# Reshaping a minibinder against an archaeal MCM domain

A phenylalanine on one of the target's helices sat at a meeting point in this site, touched by all three helices of a 78-residue minibinder. The target was the minichromosome maintenance protein MCM C-terminal domain-containing protein from Saccharolobus solfataricus. All structures and binding outcomes here were computational predictions, and none was measured.

Target sequence: MTLFGNFYAVRKLDFEIALRETIGEGKKIMLEEFNHFLSNKENKQLYCNIMNVLKLASKWKDIKNGVEIRMGKVDDKVFSNALQNLVNFNFVSKVDDEYKIVDLMLKEIDFNKC

Starting binder: NEYAELAIAEDQEAIKRWIRKLQVSPRHQMRLIRILIDKFEKLANGSSDPEVIAVFNAFIEFLREKLEEVEEEEEEEQ

This is the structural model for those sequences.
Amino acid sequence: MTLFGNFYAVRKLDFEIALRETIGEGKKIMLEEFNHFLSNKENKQLYCNIMNVLKLASKWKDIKNGVEIRMGKVDDKVFSNALQNLVNFNFVSKVDDEYKIVDLMLKEIDFNKC
Amino acid sequence: NEYAELAIAEDQEAIKRWIRKLQVSPRHQMRLIRILIDKFEKLANGSSDPEVIAVFNAFIEFLREKLEEVEEEEEEEQ
């Protein structure tokens, strides 16, 4: 029983590690897709700040305020175009005037180094 | 044995919850399931214990069934 119980505990750890590592690889994949999207954008920091603020805010005004705290004033049209680009490329969804990050794993990524 | 069966049932439910919590597109879900299958295959192949091999093979079979379900849903939407 002691040997059998220890074996069970080791196997359970391997199971949990595999689940955790799969999430880590998934985050890497989604970040790579996001960075590819950013590759032809001039204001990369704007997009990354929008993604980070979307972790805490969902309405246009709240998102813009949060972004401006991080990087300073942003023209309304420039901000709206960036937000719409994120929606069009399926990184963000808009439902009933609320914006949300589409994939939960993107929400867990720290976008501070764009 | 009885402990292995109970552990498999608990872990299969944990896998189901893990999948539901992902909240990702079907394409990303399929890719993550394939990654997890590969990890379980390596664990089974790296073991000499028949009970370990059987447990991870059961997880692989469960995940392959789930992968087929997601693939069928994706094809129907096209």
């Amino acid at each position: 029983m002691t040997l059998f119980g220890n074996f069970y505990a080791v196997r359970k750890l391997d199971f949990e590690i595999a689940l955790r590592e799969t999430i880590g690889e998934g985050k890497k994949i989604m970040l790579e897709e996001f960075n590819h999207f950013l590759s032809n954008k001039e204001n990369k920091q704007l997009y990354c700040n929008i993604m980070n603020v979307l972790k805490l805010a969902s309405k246009w005004k709240d998102i813009k305020n949060g972004v401006e705290i991080r990087m300073g004033k942003v023209d309304d049209k420039v901000f709206s175009n960036a937000l719409q680009n994120l929606v069009n490329f399926n990184f963000v969804s808009k439902v009933d005037d609320e914006y949300k990050i589409v994939d939960l794993m993107l929400k867990e990524i720290d976008f501070n180094k764009c | 044995n009885e402990y292995a069966e109970l552990a498999i049932a608990e872990d299969q439910e944990a896998i189901k919850r893990w999948i539901r919590k992902l909240q990702v597109s079907p394409r990303h879900q399929m890719r993550l399931i394939r990654i997890l299958i590969d990890k379980f295959e390596k664990l089974a192949n790296g073991s000499s214990d028949p009970e370990v091999i059987a447990v991870f093979n059961a997880f692989i079979e469960f995940l392959r069934e789930k992968l087929e379900e997601v693939e069928e849903e994706e094809e129907e939407e096209q």

That phenylalanine was the target's Phe15. The site ran along a helical stretch from Phe7 to Glu33, mixing nonpolar and charged side chains, and took in the target's segment from Val102 to Met105. Each round mutated the template, meaning the best binder so far, and was judged against it.

## Round 1

Changing leucine 32 to glutamine, in the binder's second helix, left the modelled interaction about the same. Leucine had rested against the target's Thr22 and Met105. Glutamine kept both neighbours and added a hydrogen bond to the Thr22 backbone, perhaps just offsetting the cost of enclosing a polar group. The template stayed as it was.

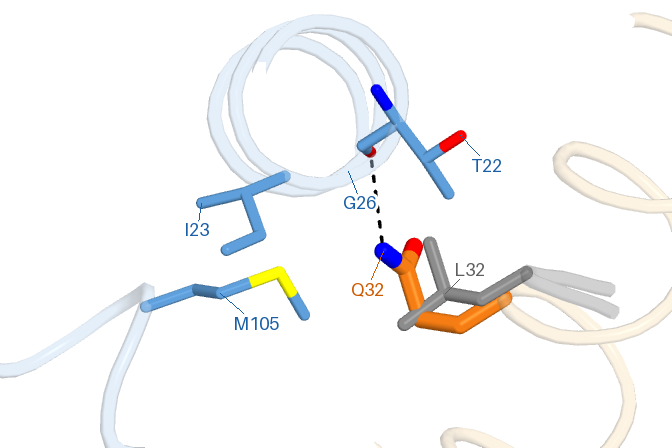
Leucine 32 to glutamine beside the target's Thr22 and Met105, with the old side chain gray, the new one orange and target residues blue. Throughout, dashed lines are the polar contacts of just the one model drawn; the discussion ignores those that don't recur across predictions.

## Round 2

With leucine 32 to valine and lysine 39 to histidine, the modelled interaction became much weaker, and the binder could not be placed reliably. Lys39, also in the second helix, had lain against the target's Ala18 and formed salt bridges with Glu21 and Glu25. Histidine is shorter and mostly uncharged, while valine has less reach than leucine, so either could have been responsible. Both were dropped.

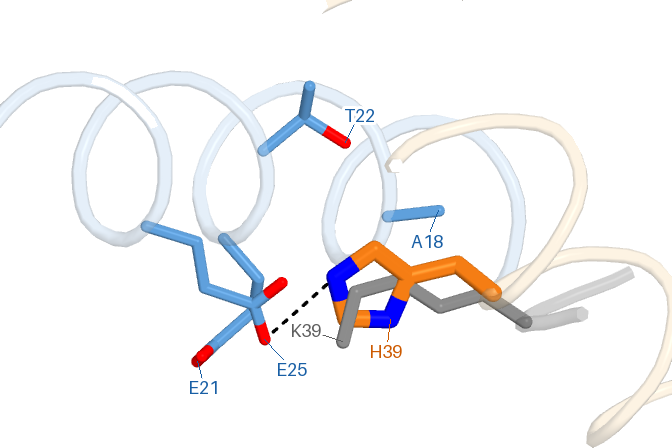
Lysine 39 to histidine near the target's Ala18, Glu21 and Glu25.

## Round 3

Arginine 27 to isoleucine, together with leucine 32 to arginine, weakened the modelled interaction. Ile27 only grazed the target's Asn90, where arginine had held no lasting contact. Arg32 traded the target's Thr22 and Met105 for Gly26 and a salt bridge with Asp103, and the binder's His28 lost the target's Glu33. The new charge pair may not have repaid the lost packing. Neither mutation was kept.

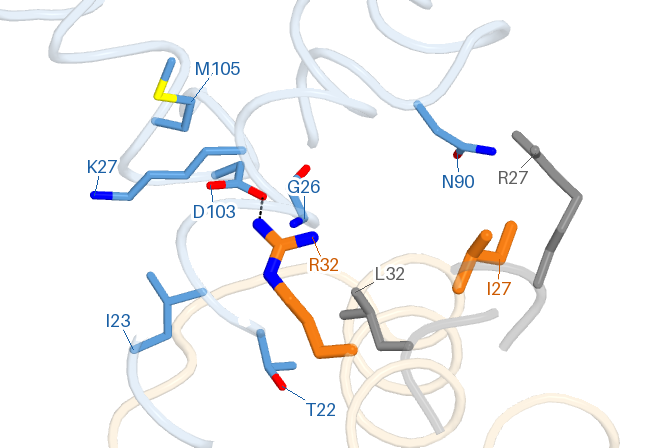
Leucine 32 to arginine and arginine 27 to isoleucine, with the target's Thr22, Gly26, Asn90, Asp103 and Met105.

## Round 4

Lysine 39 to glycine made the modelled interaction far weaker, leaving no trustworthy binding pose, and was discarded. It removed both the charge that paired with the target's Glu21 and Glu25 and the hydrocarbon stem that covered Ala18. Glycine also destabilises helices, but alongside round 2 the result suggested that this acidic patch needed a long, positive partner.

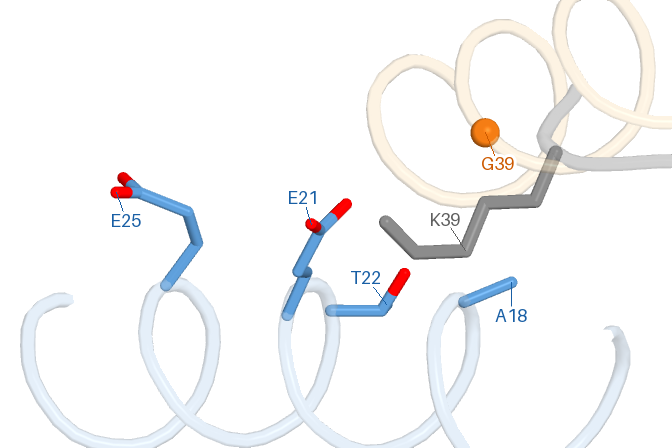
Lysine 39 to glycine opposite the target's Ala18, Glu21 and Glu25.

## Round 5

The modelled interaction was essentially unchanged by alanine 7 to valine, in the binder's first helix. Both side chains touched the target's Tyr8, so extra nonpolar bulk apparently offered little there. Distant new contacts, including the binder's Val24 with the target's Met105, brought no net gain either. Alanine remained.

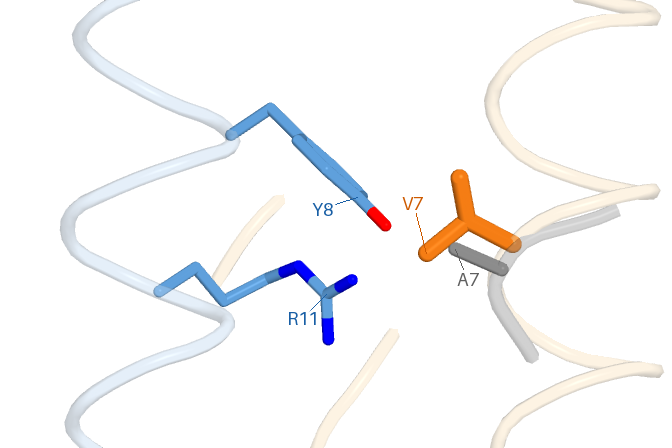
Alanine 7 to valine beside the target's Tyr8 and Arg11.

## Round 6

Tyrosine 3 to arginine, near the start of the first helix, strengthened the modelled interaction. The local contacts did not explain why: tyrosine had leaned on the target's Phe4, and arginine found no stable partner. Farther away, the binder's Trp18 gained a hydrogen bond to the backbone of the target's Leu19, and Val24 reached the target's Met105, though each had appeared before without an overall gain. This became the template.

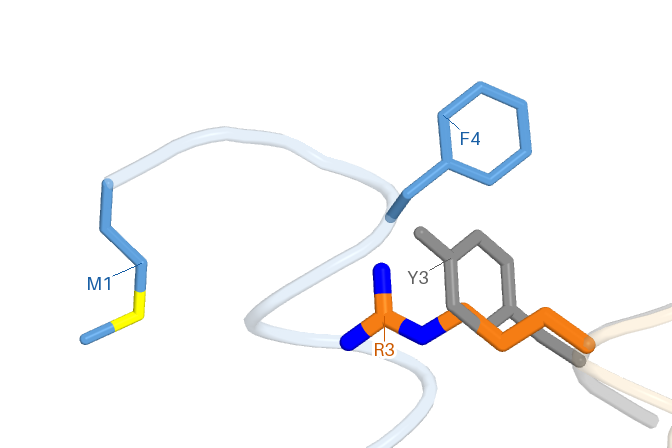
Tyrosine 3 to arginine near the target's Met1 and Phe4.

## Round 7

Combining glutamine 23 to asparagine with leucine 36 to lysine weakened the modelled interaction severely, and the binder's position became uncertain. Gln23, in the loop after the first helix, had touched the target's Leu104 and bonded to it backbone to backbone. Leu36, in the second helix, had covered the target's Ala18 and Leu19. A charge on that nonpolar patch seemed the likelier problem, but neither mutation was tested alone. Both were rejected.

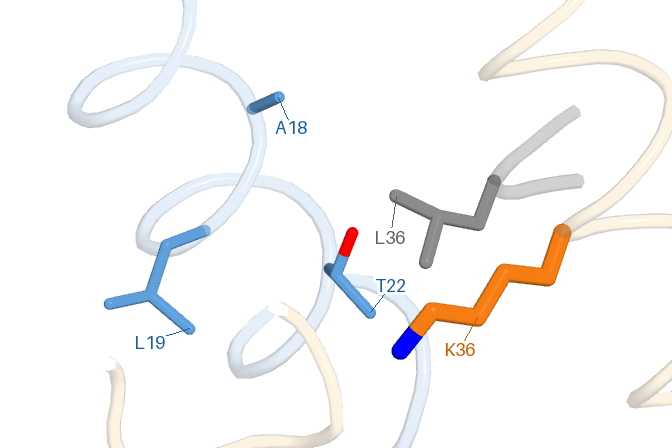
Leucine 36 to lysine facing the target's Ala18, Leu19 and Thr22.

## Round 8

A weaker modelled interaction followed tryptophan 18 to phenylalanine, in the first helix. The smaller ring still met the target's Leu19, Thr22 and Ile23, but it had no NH to donate to the Leu19 backbone. That bond, or the indole's broader surface, probably mattered. Tryptophan stayed.

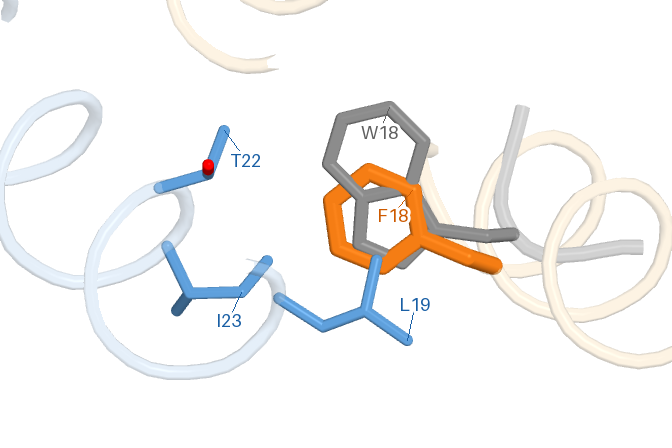
Tryptophan 18 to phenylalanine against the target's Leu19, Thr22 and Ile23.

## Round 9

Serine 25 to threonine, in the binder's loop, made no real difference to the modelled interaction. Threonine preserved the backbone hydrogen bond to the target's Asp103 and added packing with Val102 and Asp103, as its extra methyl group would allow. Losses elsewhere, including the hydrogen bond from the binder's Trp18, may have cancelled the benefit. It was not adopted.

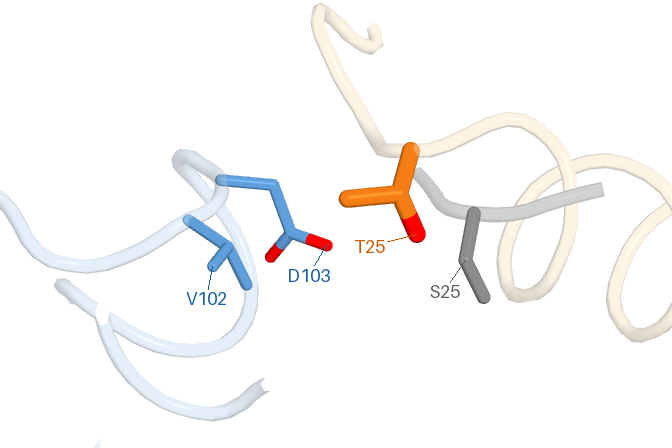
Serine 25 to threonine beside the target's Val102 and Asp103.

## Round 10

When serine 25 to threonine was paired with leucine 32 to glutamine, the modelled interaction got stronger. Thr25 touched the target's Val102, though without the Asp103 hydrogen bond, and Gln32 bonded to the target's Thr22 backbone while staying against Met105. The binder's Leu22 also met the target's Ile23. Neither mutation had helped alone, so they may have cooperated, although glutamine had only been tried before Arg3 arrived. Both entered the template.

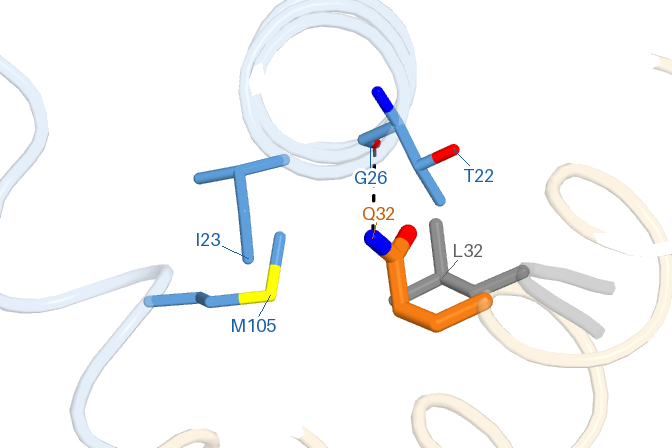
Leucine 32 to glutamine among the target's Thr22, Ile23, Gly26 and Met105.

## Round 11

On this template, tryptophan 18 to phenylalanine left the modelled interaction much weaker and was set aside. The ring again kept the target's Leu19, Thr22 and Ile23 but forfeited the backbone hydrogen bond. This time the binder's His28 also lost its bond to the target's Asp103, hinting that tryptophan helped seat the neighbouring region.

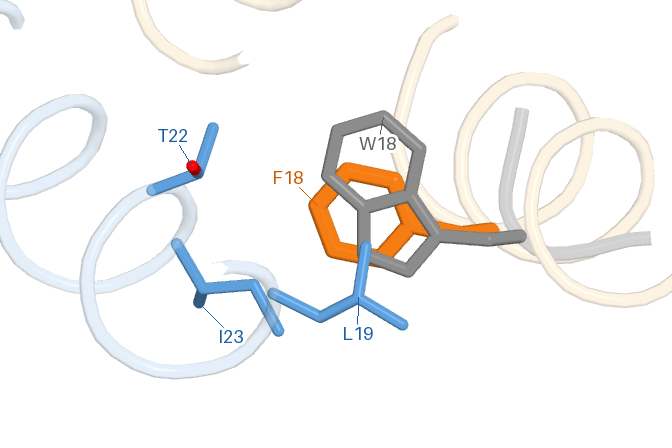
Tryptophan 18 to phenylalanine with the target's Leu19, Thr22 and Ile23.

## Round 12

Tryptophan 18 to phenylalanine plus glutamine 32 to methionine also gave a far weaker modelled interaction. Methionine spread across the target's Thr22, Ile23, Gly26 and Met105, but the hydrogen bonds to the Leu19 and Thr22 backbones were both gone. Since Phe18 alone had been very costly, this showed only that wider nonpolar packing did not rescue it. The template stood.

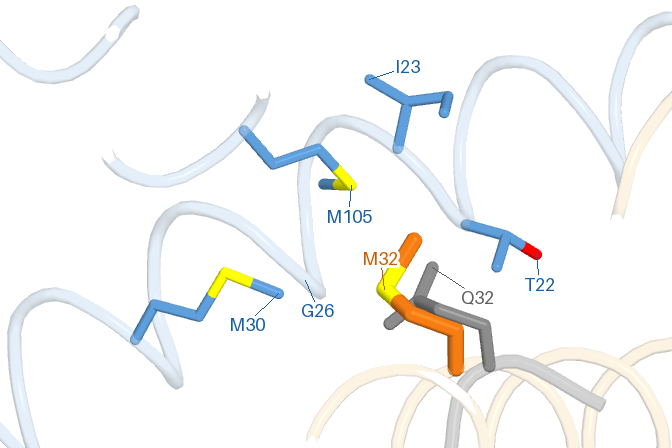
Glutamine 32 to methionine among the target's Thr22, Ile23, Gly26, Met30 and Met105.

## Round 13

The modelled interaction weakened with histidine 28 to isoleucine, early in the second helix. Isoleucine still touched the target's Met30 but could not reproduce histidine's hydrogen bond to Asp103. The position appeared to need a polar group as well as bulk, and histidine was retained.

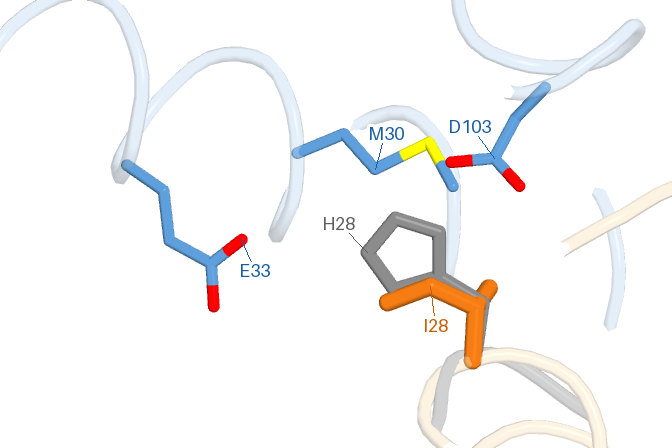
Histidine 28 to isoleucine near the target's Met30, Glu33 and Asp103.

## Round 14

Phenylalanine 56 to isoleucine, in the binder's third helix, sharply weakened the modelled interaction and was abandoned. Phenylalanine had lain against the target's Arg11, and isoleucine made no lasting contact, although the binder's Phe59 now reached that arginine. An aromatic face suits arginine's long, flat-ended side chain, and the ring may also have supported the binder's core.

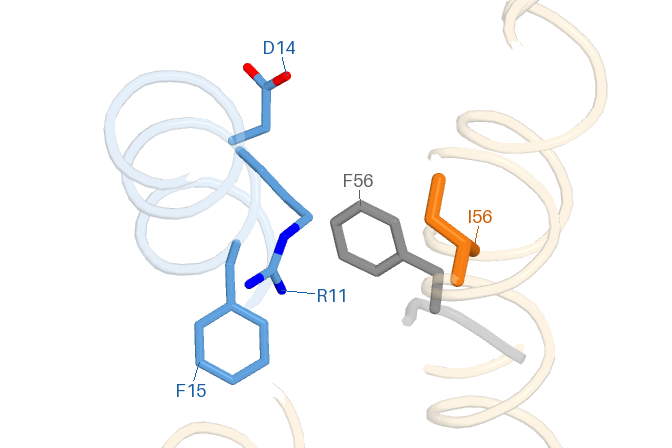
Phenylalanine 56 to isoleucine near the target's Arg11, Asp14 and Phe15.

## Round 15

Two mutations in the first helix, aspartate 11 to threonine and isoleucine 15 to phenylalanine, made the modelled interaction much weaker. Threonine stayed against the target's Phe15 but gave up aspartate's salt bridges with Arg11 and Lys12. The binder's new ring only brushed the target's Phe15, where isoleucine had fitted closely. Lost charge pairing and poorer fit were both plausible causes, and neither mutation was kept.

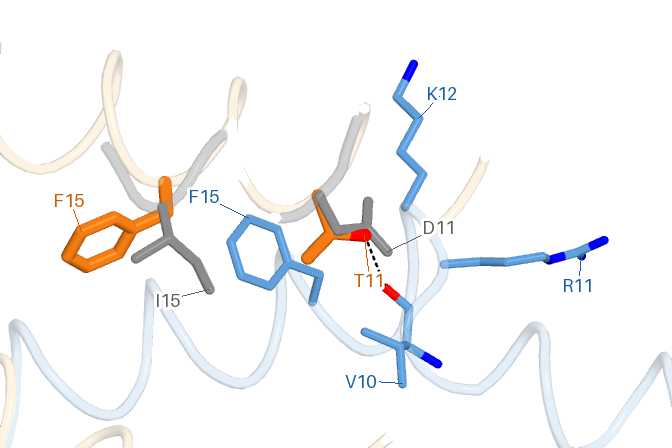
Aspartate 11 to threonine and isoleucine 15 to phenylalanine, with the target's Arg11, Lys12 and Phe15.

## Round 16

Alanine 7 to glutamate and lysine 21 to serine together produced a stronger modelled interaction. Glu7 settled against the target's Tyr8, which alanine had only skimmed in this template. Position 21, late in the first helix, remained marginally in contact with the target's Leu104. Added negative charge near the target's Arg11 might have helped, but no new salt bridge appeared, and the credit could not be divided. Both were carried forward.

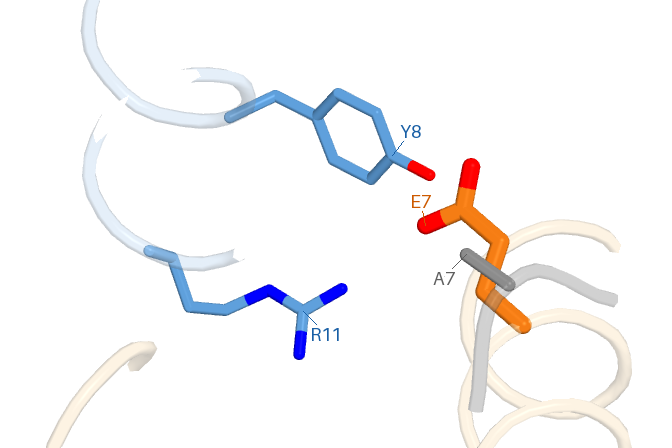
Alanine 7 to glutamate beside the target's Tyr8 and Arg11.

## Round 17

With arginine 27 to isoleucine and isoleucine 35 to phenylalanine, both in the second helix, the modelled interaction got weaker. Arg27 had by now formed a salt bridge with the target's Glu33, which isoleucine could not replace. Phe35 kept the target's Glu25 but exchanged Thr22 for Ile29. The binder's Thr25 also lost its backbone bond to the target's Asp103, which the template had regained. Either mutation could have hurt, and both were dropped.

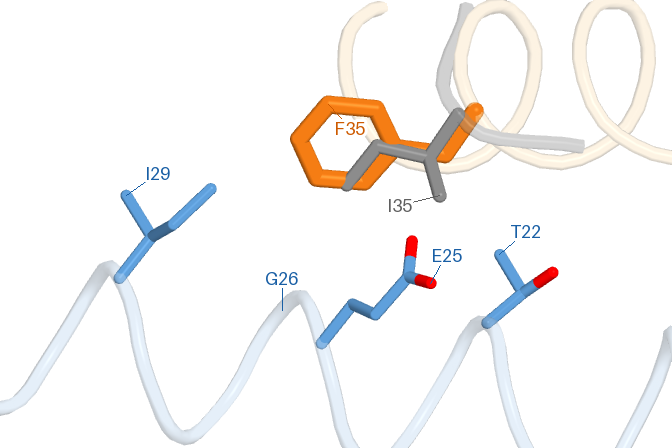
Isoleucine 35 to phenylalanine near the target's Thr22, Glu25 and Ile29.

## Round 18

Glutamine 23 to glycine, made with valine 55 to isoleucine, greatly weakened the modelled interaction. In the third helix, Ile55 touched the target's Arg11 just as valine had. Gly23, however, lost the backbone hydrogen bond to the target's Leu104 and kept only glancing contacts. Glycine can make such a bond, so its flexibility may have unsettled the loop. The pair was rejected.

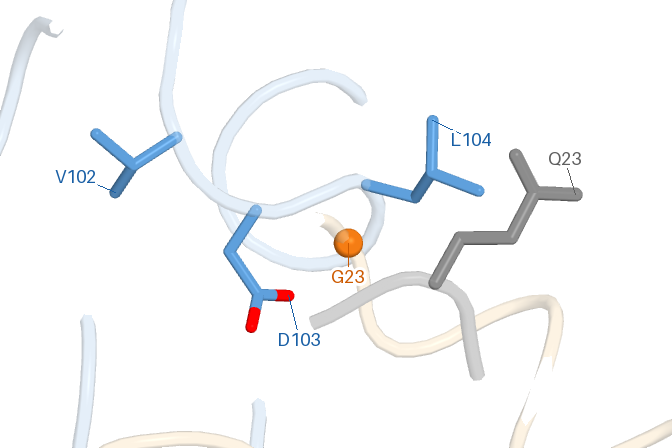
Glutamine 23 to glycine beside the target's Val102, Asp103 and Leu104.

## Round 19

Arginine 31 to methionine with valine 55 to isoleucine left the modelled interaction about level. Met31, in the second helix, surrendered a salt bridge with the target's Glu33 but extended its packing from Ile29 to Gly26 and Met30, apparently an even trade. Ile55 again met the target's Arg11, and its being tolerated here pointed to glycine as the problem in round 18. The template was unchanged.

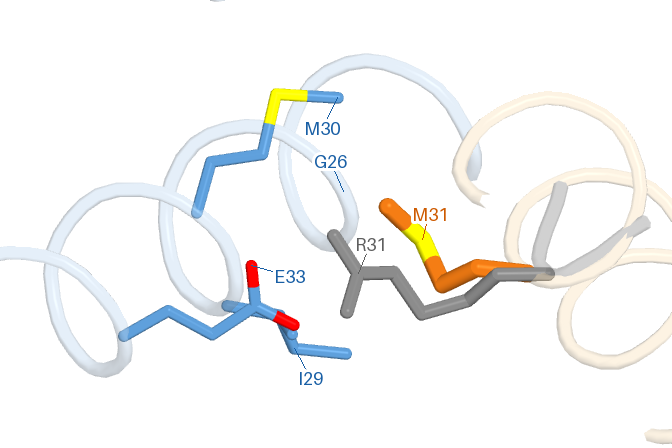
Arginine 31 to methionine near the target's Gly26, Ile29, Met30 and Glu33.

## The resulting binder

The best design came from round 16. It carried tyrosine 3 to arginine, alanine 7 to glutamate, lysine 21 to serine, serine 25 to threonine and leucine 32 to glutamine. Its modelled interaction was far stronger than the starting binder's, and its interface was predicted with confidence.

Final binder: NERAELEIAEDQEAIKRWIRSLQVTPRHQMRQIRILIDKFEKLANGSSDPEVIAVFNAFIEFLREKLEEVEEEEEEEQ

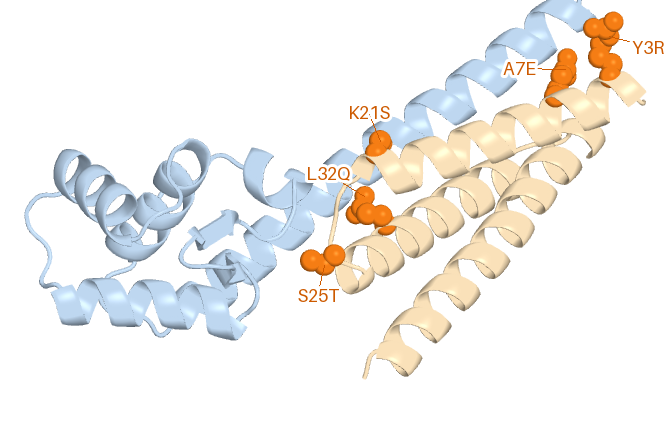
The whole final complex, with the target pale blue, the binder pale orange and side chains that differ from the start as orange spheres.

## What this target wants

The predictions favored a nonpolar centre secured by well-placed polar groups. The binder's Ile15, Leu36, Phe40 and Phe59 covered the target's Phe15, Ala18 and Leu19. Single mutations made the clearest case for four binder positions: tryptophan at 18 for packing and a backbone hydrogen bond, histidine at 28 for the target's Asp103, lysine at 39 for its Glu21 and Glu25, and an aromatic ring at 56 for its Arg11.

Paired mutations gave less certain support for an acid at binder position 11, facing the target's Arg11 and Lys12, and for glutamine at 23, holding the loop against the target's Leu104. Threonine at 25 and glutamine at 32 were favored together. Arg3, Glu7 and Ser21 accompanied predicted gains that the contacts did little to explain.

The predictions argued against shrinking the binder's Trp18 or Phe56, stripping His28 or Lys39 of their polar groups and, more tentatively, putting glycine at 23 or a positive charge at 32 or 36. Extra nonpolar contact was seldom enough, and the better designs kept the target's charges and reachable backbone groups paired.